# Side-chain preferences of a minibinder against a DUF4160 protein

The surface that this 94-residue helical minibinder covers on the DUF4160 domain-containing protein of Longimicrobium sp. comprises the N-terminal segment, several short strands and their adjoining loops. It mixes nonpolar side chains with charged groups and exposed backbone.

Target sequence: MPTVLRVADFAFSFYSNEHEPAHVHATNGDGTAVIEIQTGRIMQELGQIRKKDVRRAVVLVAEHKDQLQSAWTDFAFRRGARK

Starting binder sequence: DLDPREFMEILMAFHESLHERARGKMSAAEFRREYARLFRRLERAGRRHPALLEEQIRDAEFMLRQNERKGRPKRARLAQMKLDFLRRARRRLQ

Predicted complex (target, then binder):
């Protein structure tokens, strides 16, 4: 999926995952953290992303929460409208 | 419809191969074979989803810039190698 935000060391993007709360994939050079937008809960860690970078990604999600949530709502709407 | 997981898997495997080669755990011949395998996958994925390949290139360019700005030469070199890998695939698809 297209990247919705690039900031610090991360590209943030959405994947097509049904039945999950609004979430974002924060990818750096080492791996990916999957983070619930509203809570900052770590849903998954992929690759070799370091714990300090996961913590940084959670902070960035919180700082950009409204932007990421609005982008998620648009993304989910577009997928529903394709039906 | 679009599945970015294939690009993520290719780039994660490429990243691992770079580290294995640098650590002396993969011979030059082994690396060349793995590179060729991943490049064929990348070409196929990029042909099916050229817009996603472009996004991966934009992401790699961003990562390179950030690592250069922050004085991280090892990370910048890795980002550059990933960028070169992606750009080569884009050129082959022209």
């Amino acid at each position: 999926m297209p990247t919705v935000l690039r900031v610090a060391d991360f590209a943030f993007s959405f994947y097509s995952n049904e039945h999950e709360p609004a979430h974002v994939h924060a990818t750096n050079g080492d791996g990916t953290a999957v983070i619930e937008i509203q809570t900052g809960r770590i849903m998954q860690e992929l690759g070799q992303i370091r714990k300090k970078d996961v913590r940084r990604a959670v902070v960035l999600v919180a700082e950009h929460k409204d932007q990421l949530q609005s982008a998620w709502t648009d993304f989910a709407f577009r997928r529903g409208a394709r039906k | 419809d679009l599945d970015p997981r294939e690009f993520m898997e290719i780039l994660m495997a490429f990243h691992e191969s770079l580290h294995e080669r640098a650590r002396g755990k993969m011979s030059a011949a082994e690396f060349r074979r793995e590179y060729a395998r991943l490049f064929r996958r990348l070409e196929r994925a990029g042909r099916r989803h050229p817009a996603l390949l472009e996004e991966q290139i934009r992401d790699a360019e961003f990562m390179l810039r950030q690592n250069e700005r922050k004085g991280r030469p090892k990370r910048a070199r890795l980002a550059q190698m990933k960028l070169d890998f992606l750009r080569r695939a884009r050129r082959r698809l022209q």

Binder helix 1 lies against target Tyr15, Gly29, Leu46 and Gly47. Helix 3 follows the target from Met1 to Ala11, and helix 4 reaches target Gly29 and Asp30. All structures are predictions, and every effect on binding is computed from the modelled interface rather than measured. Each variant is made from, and compared with, the best design so far, called the working design.

## 1. Positions 8 and 15

Changing methionine 8 to leucine and histidine 15 to methionine is computed to be unfavorable. In the starting binder, Met8 rests against target Tyr15 and Leu46, while His15 hydrogen-bonds to the backbone of target Gly29. The variant cannot be placed reliably, so its contacts are unknown, and it is set aside.

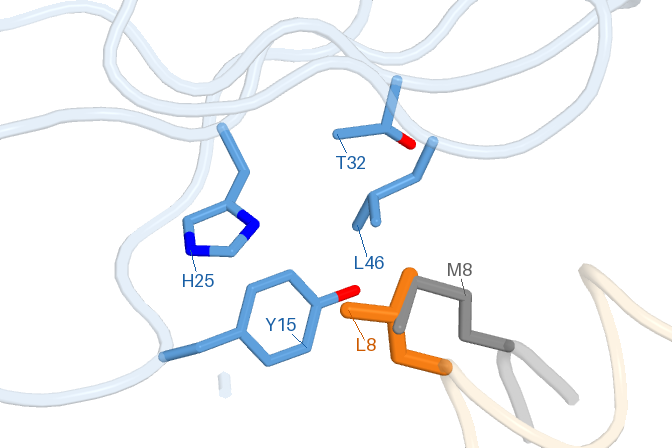
Methionine 8 to leucine, with the old side chain gray, the new one orange, and target Tyr15, His25, Thr32 and Leu46 blue. Only one of the repeated predictions is pictured each time, with dashes for its possible hydrogen bonds; only those that persist from model to model count as bonds in the text.

## 2. Positions 58 and 59

With arginine 58 to glutamate and aspartate 59 to methionine, predicted affinity decreases sharply. Arg58 sits near the like-charged target Arg6, whereas Asp59 forms a salt bridge with that arginine and hydrogen-bonds to target Thr3. No dependable complex emerges, but losing the Asp59 carboxylate plausibly outweighs any relief of repulsion.

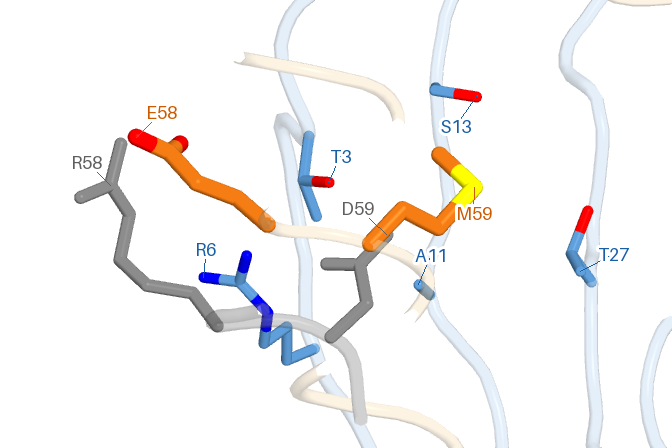
Aspartate 59 to methionine and arginine 58 to glutamate, near target Thr3, Arg6 and Ala11.

## 3. Positions 5 and 62

The substitutions arginine 5 to phenylalanine and phenylalanine 62 to lysine are expected to hurt greatly. Arg5 only grazes target Tyr15, but Phe62 lies across target Arg6, Val7 and Ala8. Lysine would replace a broad ring with a positive charge beside an arginine, which may explain the lack of a convincing binding mode.

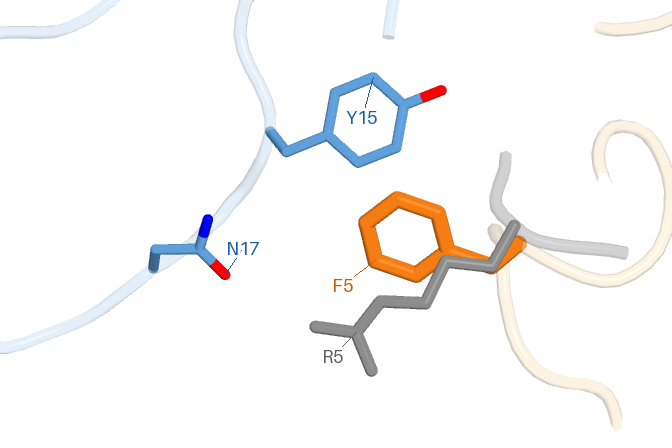
Arginine 5 to phenylalanine, overlaid on the working design's pose near target Tyr15 and Asn17.

## 4. Positions 15 and 62

Histidine 15 to asparagine with phenylalanine 62 to methionine is computed to be strongly unfavorable. The variant gives up the imidazole that bonds to target Gly29 and the ring that covers target Arg6 to Ala8. Its placement is uncertain, and either loss could be responsible.

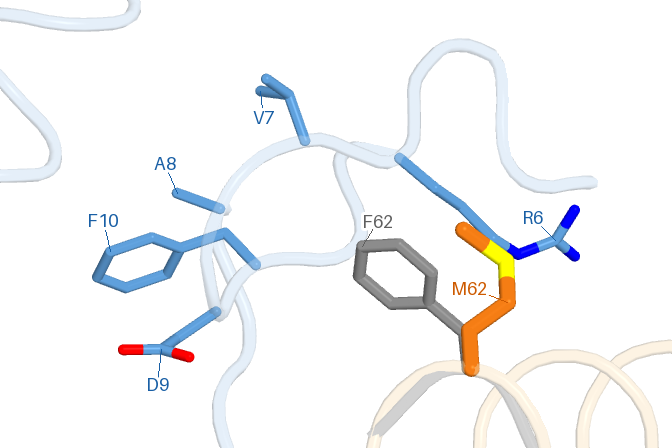
Phenylalanine 62 to methionine, overlaid on the working design's pose beside target Arg6 to Phe10.

## 5. Positions 63 and 75

Predicted affinity falls steeply on changing methionine 63 to phenylalanine and arginine 75 to tyrosine. Met63 fits among target Asp9, Phe10, Ala11 and Asn28, and Arg75 pairs with target Asp30. A rigid ring may crowd the first site, and tyrosine lacks the charge for the second, although no reliable model confirms either explanation.

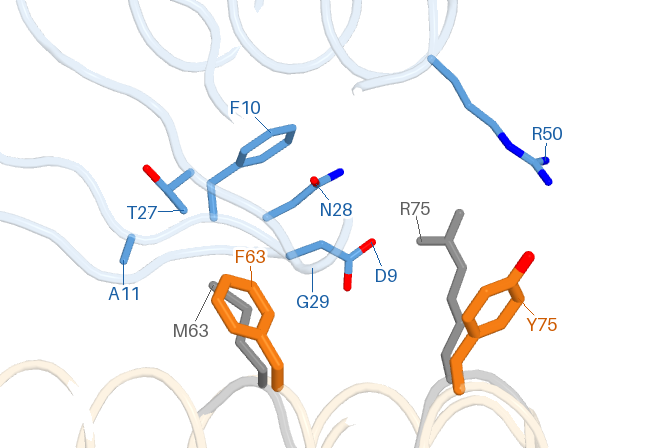
Methionine 63 to phenylalanine and arginine 75 to tyrosine, overlaid on the working design's pose near target Asp9, Phe10, Asn28 and Arg50.

## 6. Positions 15, 62 and 79

Combining histidine 15 to methionine, phenylalanine 62 to tyrosine and alanine 79 to glutamine is expected to hurt. Tyrosine preserves a ring for target Arg6 to Ala8, and Ala79 has no persistent contact to lose, but the histidine that bonds to target Gly29 is removed. Without a trustworthy complex, the cause stays unresolved. The starting binder remains the working design.

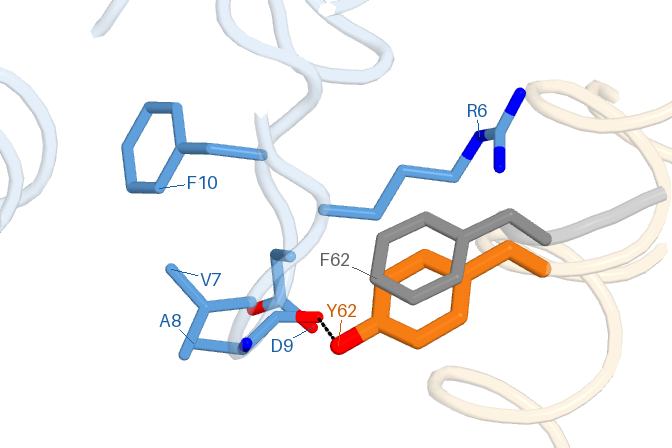
Phenylalanine 62 to tyrosine beside target Arg6 to Phe10.

## 7. Positions 8 and 16

Changing methionine 8 to leucine and glutamate 16 to lysine is computed to be favorable, and both are carried forward. Leu8 keeps the nonpolar contact with target Tyr15 but no longer packs against target Leu46. Neither residue at position 16 engages the target consistently, so these contacts do not explain the gain.

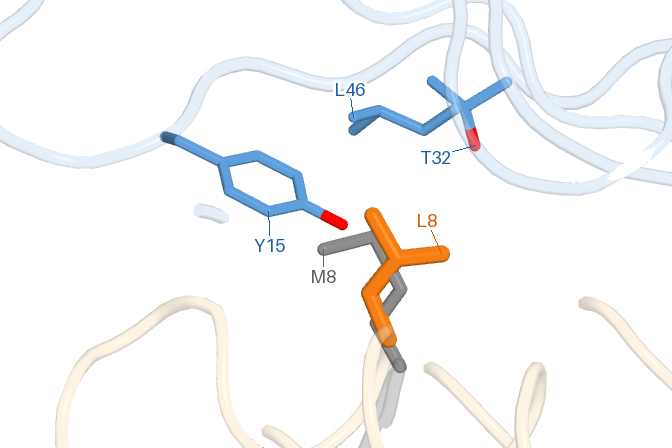
Methionine 8 to leucine near target Tyr15, Thr32 and Leu46.

## 8. Positions 5 and 15

With arginine 5 to lysine and histidine 15 to methionine, predicted affinity decreases. Arg5 rests on target Tyr15 in the working design, whereas the shorter lysine hardly reaches it. Met15 cannot reproduce the hydrogen bond to target Gly29, and binder Lys82 also loses its bond there. New contacts between binder Glu55 and target Thr3 apparently do not compensate.

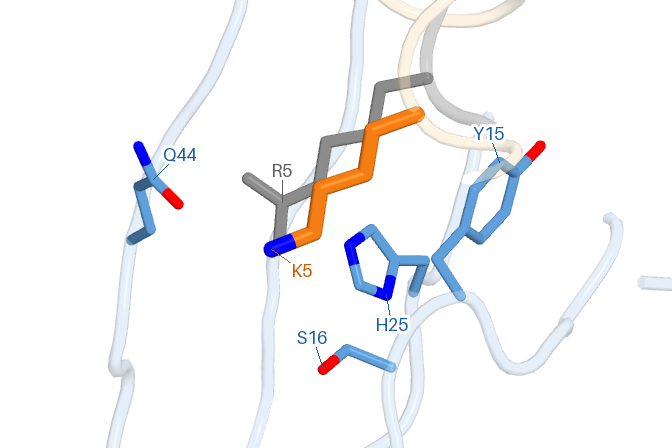
Arginine 5 to lysine near target Tyr15 and Ser16.

## 9. Positions 4, 55 and 70

Together, proline 4 to isoleucine, glutamate 55 to aspartate and lysine 70 to leucine are expected to hurt. Ile4 makes fuller contact than proline with target Met1 and Tyr15. Asp55 retains the glutamate's interactions, including the salt bridge to target Arg6, and adds a bond to the side chain of target Thr3. The likeliest cost is the lost salt bridge from Lys70 to target Asp9, though that change is not isolated.

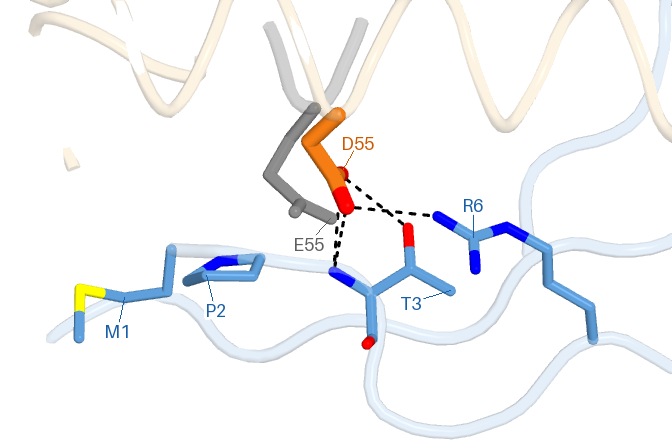
Glutamate 55 to aspartate beside target Met1, Pro2, Thr3 and Arg6.

## 10. Positions 15 and 66

Histidine 15 to leucine with glutamine 66 to methionine is computed to be highly unfavorable. The original side chains hydrogen-bond to the target backbone at Gly29 and Ala8, respectively. Their nonpolar replacements cannot donate such bonds, which may be why the variant has no well-defined position on the target.

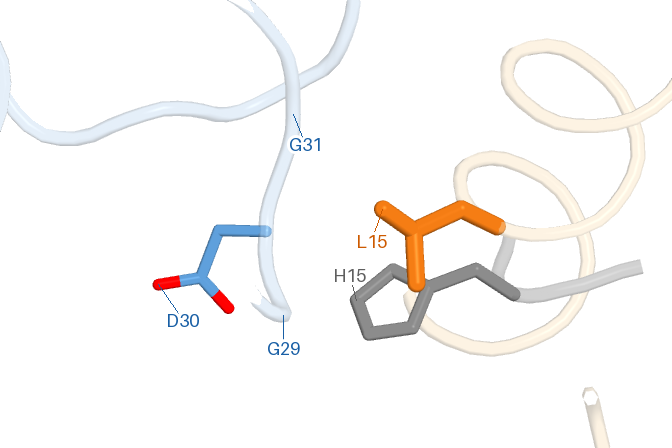
Histidine 15 to leucine beside target Gly29, Asp30 and Gly31.

## 11. Positions 52, 62 and 75

Changing leucine 52 to methionine, phenylalanine 62 to leucine and arginine 75 to proline greatly decreases predicted affinity. The original residues contact the target at Met1, Arg6 to Ala8, and Asp30, respectively. The new complex is too uncertain to interpret, but the missing ring, the missing charge and a proline within helix 4 could each contribute.

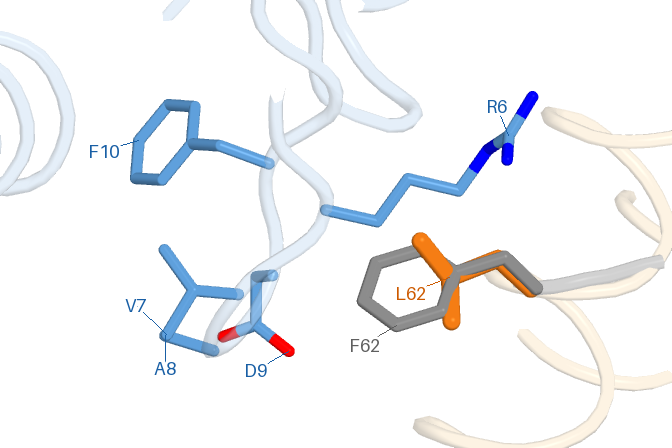
Phenylalanine 62 to leucine, overlaid on the working design's pose beside target Arg6 to Phe10.

## 12. Positions 62, 63 and 79

Combining phenylalanine 62 to tyrosine, methionine 63 to isoleucine and alanine 79 to glutamine is expected to help, and all three enter the working design. Tyr62 keeps the ring's packing and adds hydrogen bonds to the backbone of target Val7 and Ala8. Ile63 stays against target Asn28 while trading target Asp9 and Phe10 for Thr27, and Gln79 brushes target Gly29. Binder Glu55 gains contacts with target Thr3, whereas binder Gln66 loses its bond to target Ala8.

The tyrosine hydroxyl is an attractive explanation, but Tyr62 and Gln79 also occur in the unfavorable variant 6, so their presence alone does not ensure a gain.

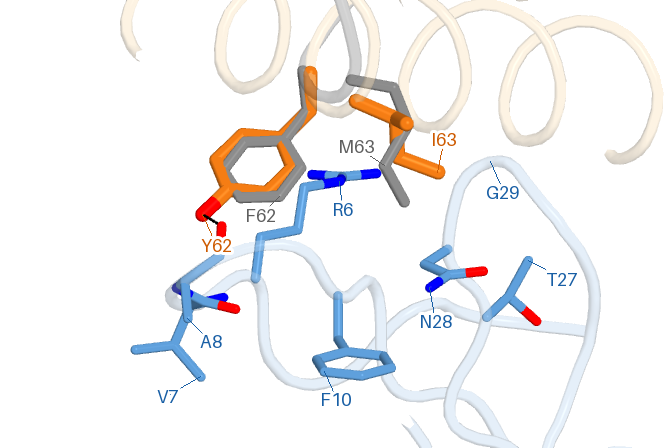
Phenylalanine 62 to tyrosine and methionine 63 to isoleucine, near target Arg6 to Ala8, Thr27 and Asn28.

## 13. Positions 12, 15 and 66

Methionine 12 to asparagine, histidine 15 to methionine and glutamine 66 to glutamate leave predicted affinity essentially unchanged and are not retained. Asn12 keeps contact with target Leu46 and Gly47 and bonds to target Thr32, while Glu66 sits more closely against target Ala8 and Asp9. Binder Leu8 and Lys16 also gain packing. These gains seem to offset the lost bonds from binder His15 and Lys82 to target Gly29 and the lost salt bridge from binder Lys70 to target Asp9.

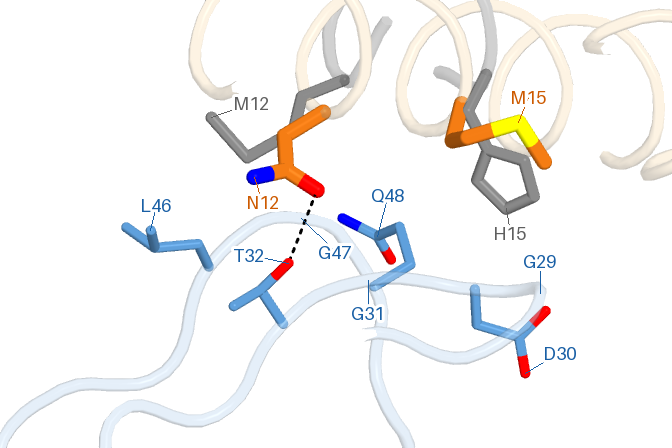
Methionine 12 to asparagine and histidine 15 to methionine, near target Gly29, Thr32, Leu46 and Gly47.

## 14. Positions 2, 58 and 62

The substitutions leucine 2 to tyrosine, arginine 58 to lysine and tyrosine 62 to lysine are computed to be very unfavorable. Leu2 only skims target Arg79, and position 58 keeps its charge. No credible complex is obtained, but, as in variant 3, suspicion falls on exchanging the ring beside target Arg6 for a cation.

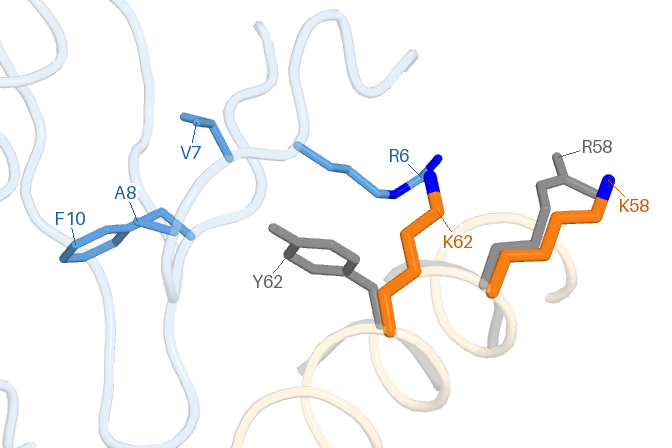
Tyrosine 62 to lysine and arginine 58 to lysine, overlaid on the working design's pose near target Arg6, Val7 and Ala8.

## 15. Positions 12 and 66

With methionine 12 to asparagine and glutamine 66 to glutamate, predicted affinity decreases. Asn12 keeps target Gly47 but loses target Leu46. Glu66 presses against target Ala8 and Asp9, and binder Lys70 loses its salt bridge to that aspartate, although binder Arg75 gains bridges to target Asp9 and Asp53. Adjacent carboxylates may be costly, but variant 13 accommodates the same substitutions when Met15 is present.

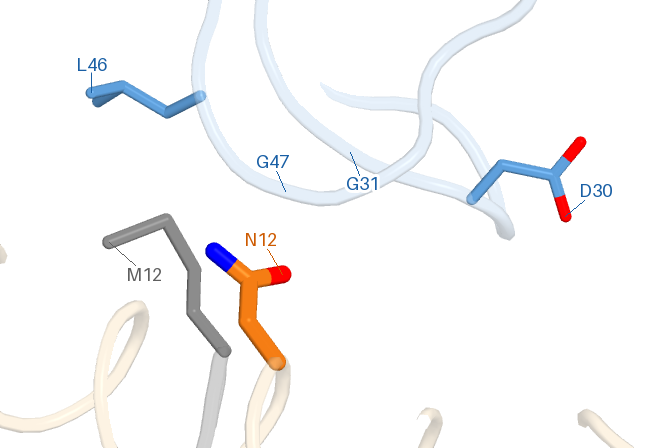
Methionine 12 to asparagine near target Leu46 and Gly47.

## 16. Positions 12 and 48

With methionine 12 to asparagine and arginine 48 to glutamate, predicted affinity increases greatly, and both join the working design. Asn12 again keeps target Gly47 and loses target Leu46, while position 48, in helix 2, makes no lasting contact before or after. The contacts do not account for the gain. Comparison with variant 15 points to adding Glu48, keeping Gln66, or both.

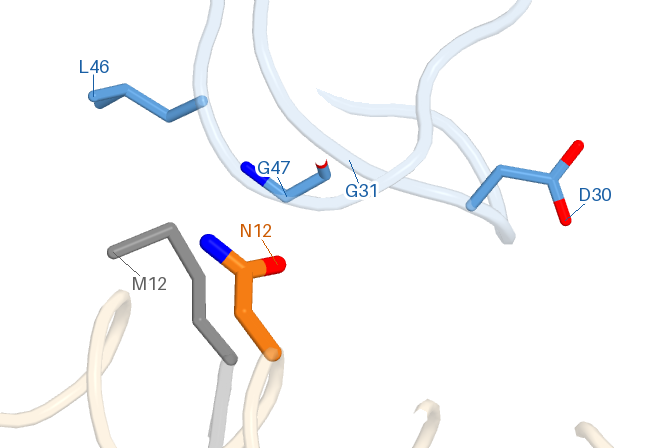
Methionine 12 to asparagine beside target Asp30, Gly31, Leu46 and Gly47.

## 17. Positions 15 and 66

Histidine 15 to methionine with glutamine 66 to glutamate is expected to hurt. His15 now hydrogen-bonds to target Gly29 and Asp30, which methionine merely grazes, and Glu66 again lies closer against target Ala8 and Asp9. Binder Lys70, Arg75 and Lys82 lose their polar links to target Asp9, Asp30 and Gly29, respectively. New contacts along helix 1 appear insufficient to replace this network.

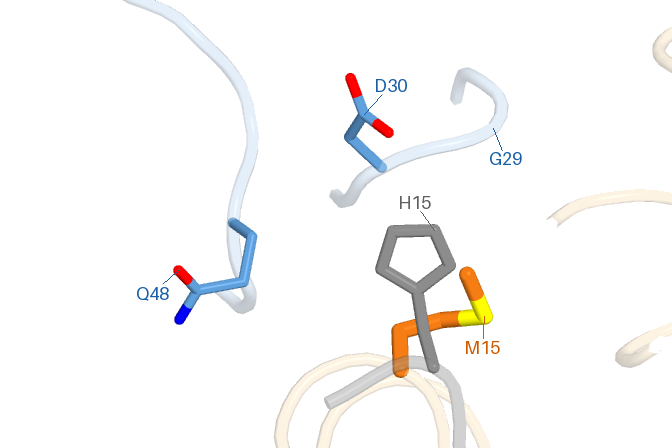
Histidine 15 to methionine near target Gly29, Asp30 and Gln48.

## 18. Positions 15 and 55

Changing histidine 15 to methionine and glutamate 55 to glutamine is computed to be unfavorable. Met15 again forfeits the bonds to target Gly29 and Asp30. Neutral Gln55 still bonds to target Thr3 and reaches the backbone of target Met1, but cannot form the salt bridge with target Arg6. Binder Lys70 and Lys82 also lose their polar contacts, so the cost may be shared.

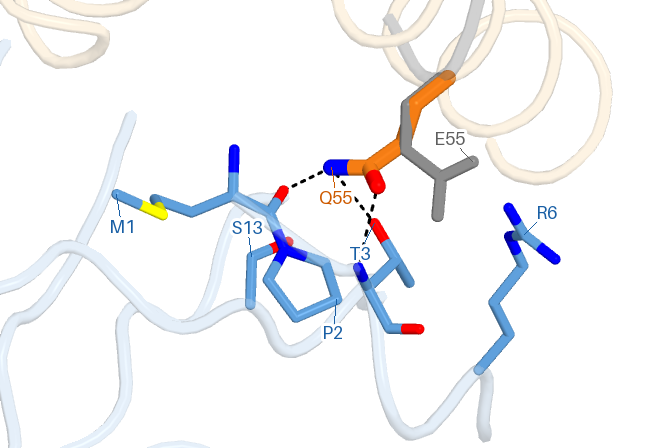
Glutamate 55 to glutamine beside target Met1, Pro2, Thr3 and Arg6.

## 19. Positions 52 and 62

Leucine 52 to aspartate with tyrosine 62 to serine sharply decreases predicted affinity. Asp52 stays against target Met1 and adds a bond to its backbone. Ser62 scarcely reaches target Arg6 and loses the packing and hydrogen bonds at target Val7 and Ala8, suggesting that a hydroxyl needs the ring to carry it to the strand. Binder Ile63 also loses target Thr27, and binder Lys70 its salt bridge.

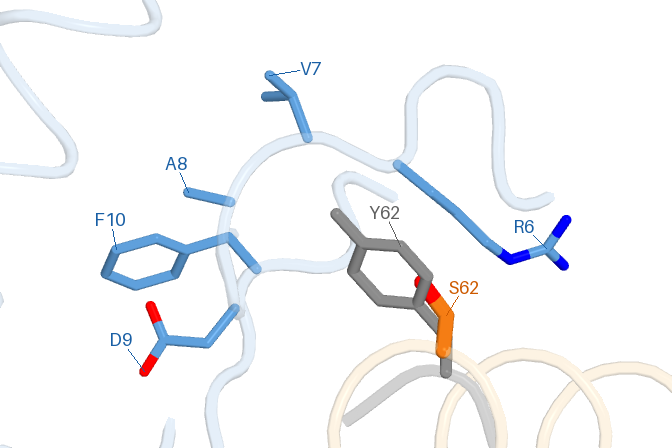
Tyrosine 62 to serine beside target Arg6 to Phe10.

## The resulting design and the target's preferences

Variant 16 is the best design overall, with a confidently modelled interface and much better predicted binding than the start. It carries Leu8, Asn12, Lys16, Glu48, Tyr62, Ile63 and Gln79.

Final binder sequence: DLDPREFLEILNAFHKSLHERARGKMSAAEFRREYARLFRRLERAGREHPALLEEQIRDAEYILRQNERKGRPKRARLQQMKLDFLRRARRRLQ

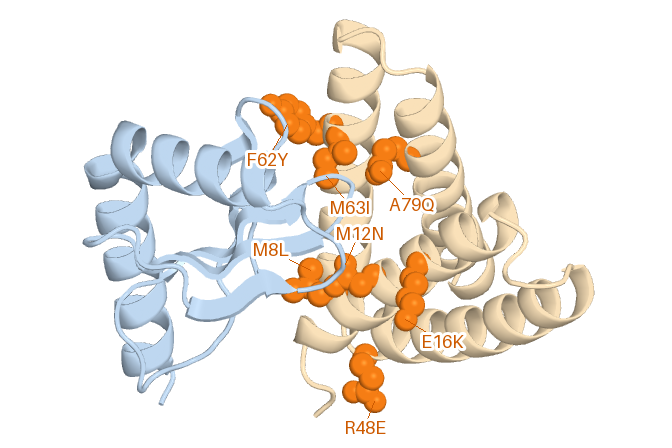
The final complex, with the target pale blue, the binder pale orange and side chains that differ from the start as orange spheres.

The predictions favor an interface centred on binder helix 3. Carboxylates at positions 55 and 59 engage target Thr3 and Arg6, an aliphatic residue at 63 packs beside target Asn28, and an aromatic ring at 62 covers target Arg6 to Ala8, where tyrosine also bonds to the backbone. Around this core, the favored design places Lys70 and Arg72 against target Asp9, Arg75 against target Asp30, and the hydrogen-bond donors His15, Gln79 and Lys82 at target Gly29. Binder Pro4, Arg5 and Leu8 supply packing for target Tyr15.

The predictions argue most consistently against a nonaromatic residue at binder position 62. They also discourage removing the charges at 55, 59, 70 or 75, introducing glutamate at 66, and replacing His15, although the last two are tolerated in one combination. Because every variant contains several substitutions, each of these preferences remains an inference.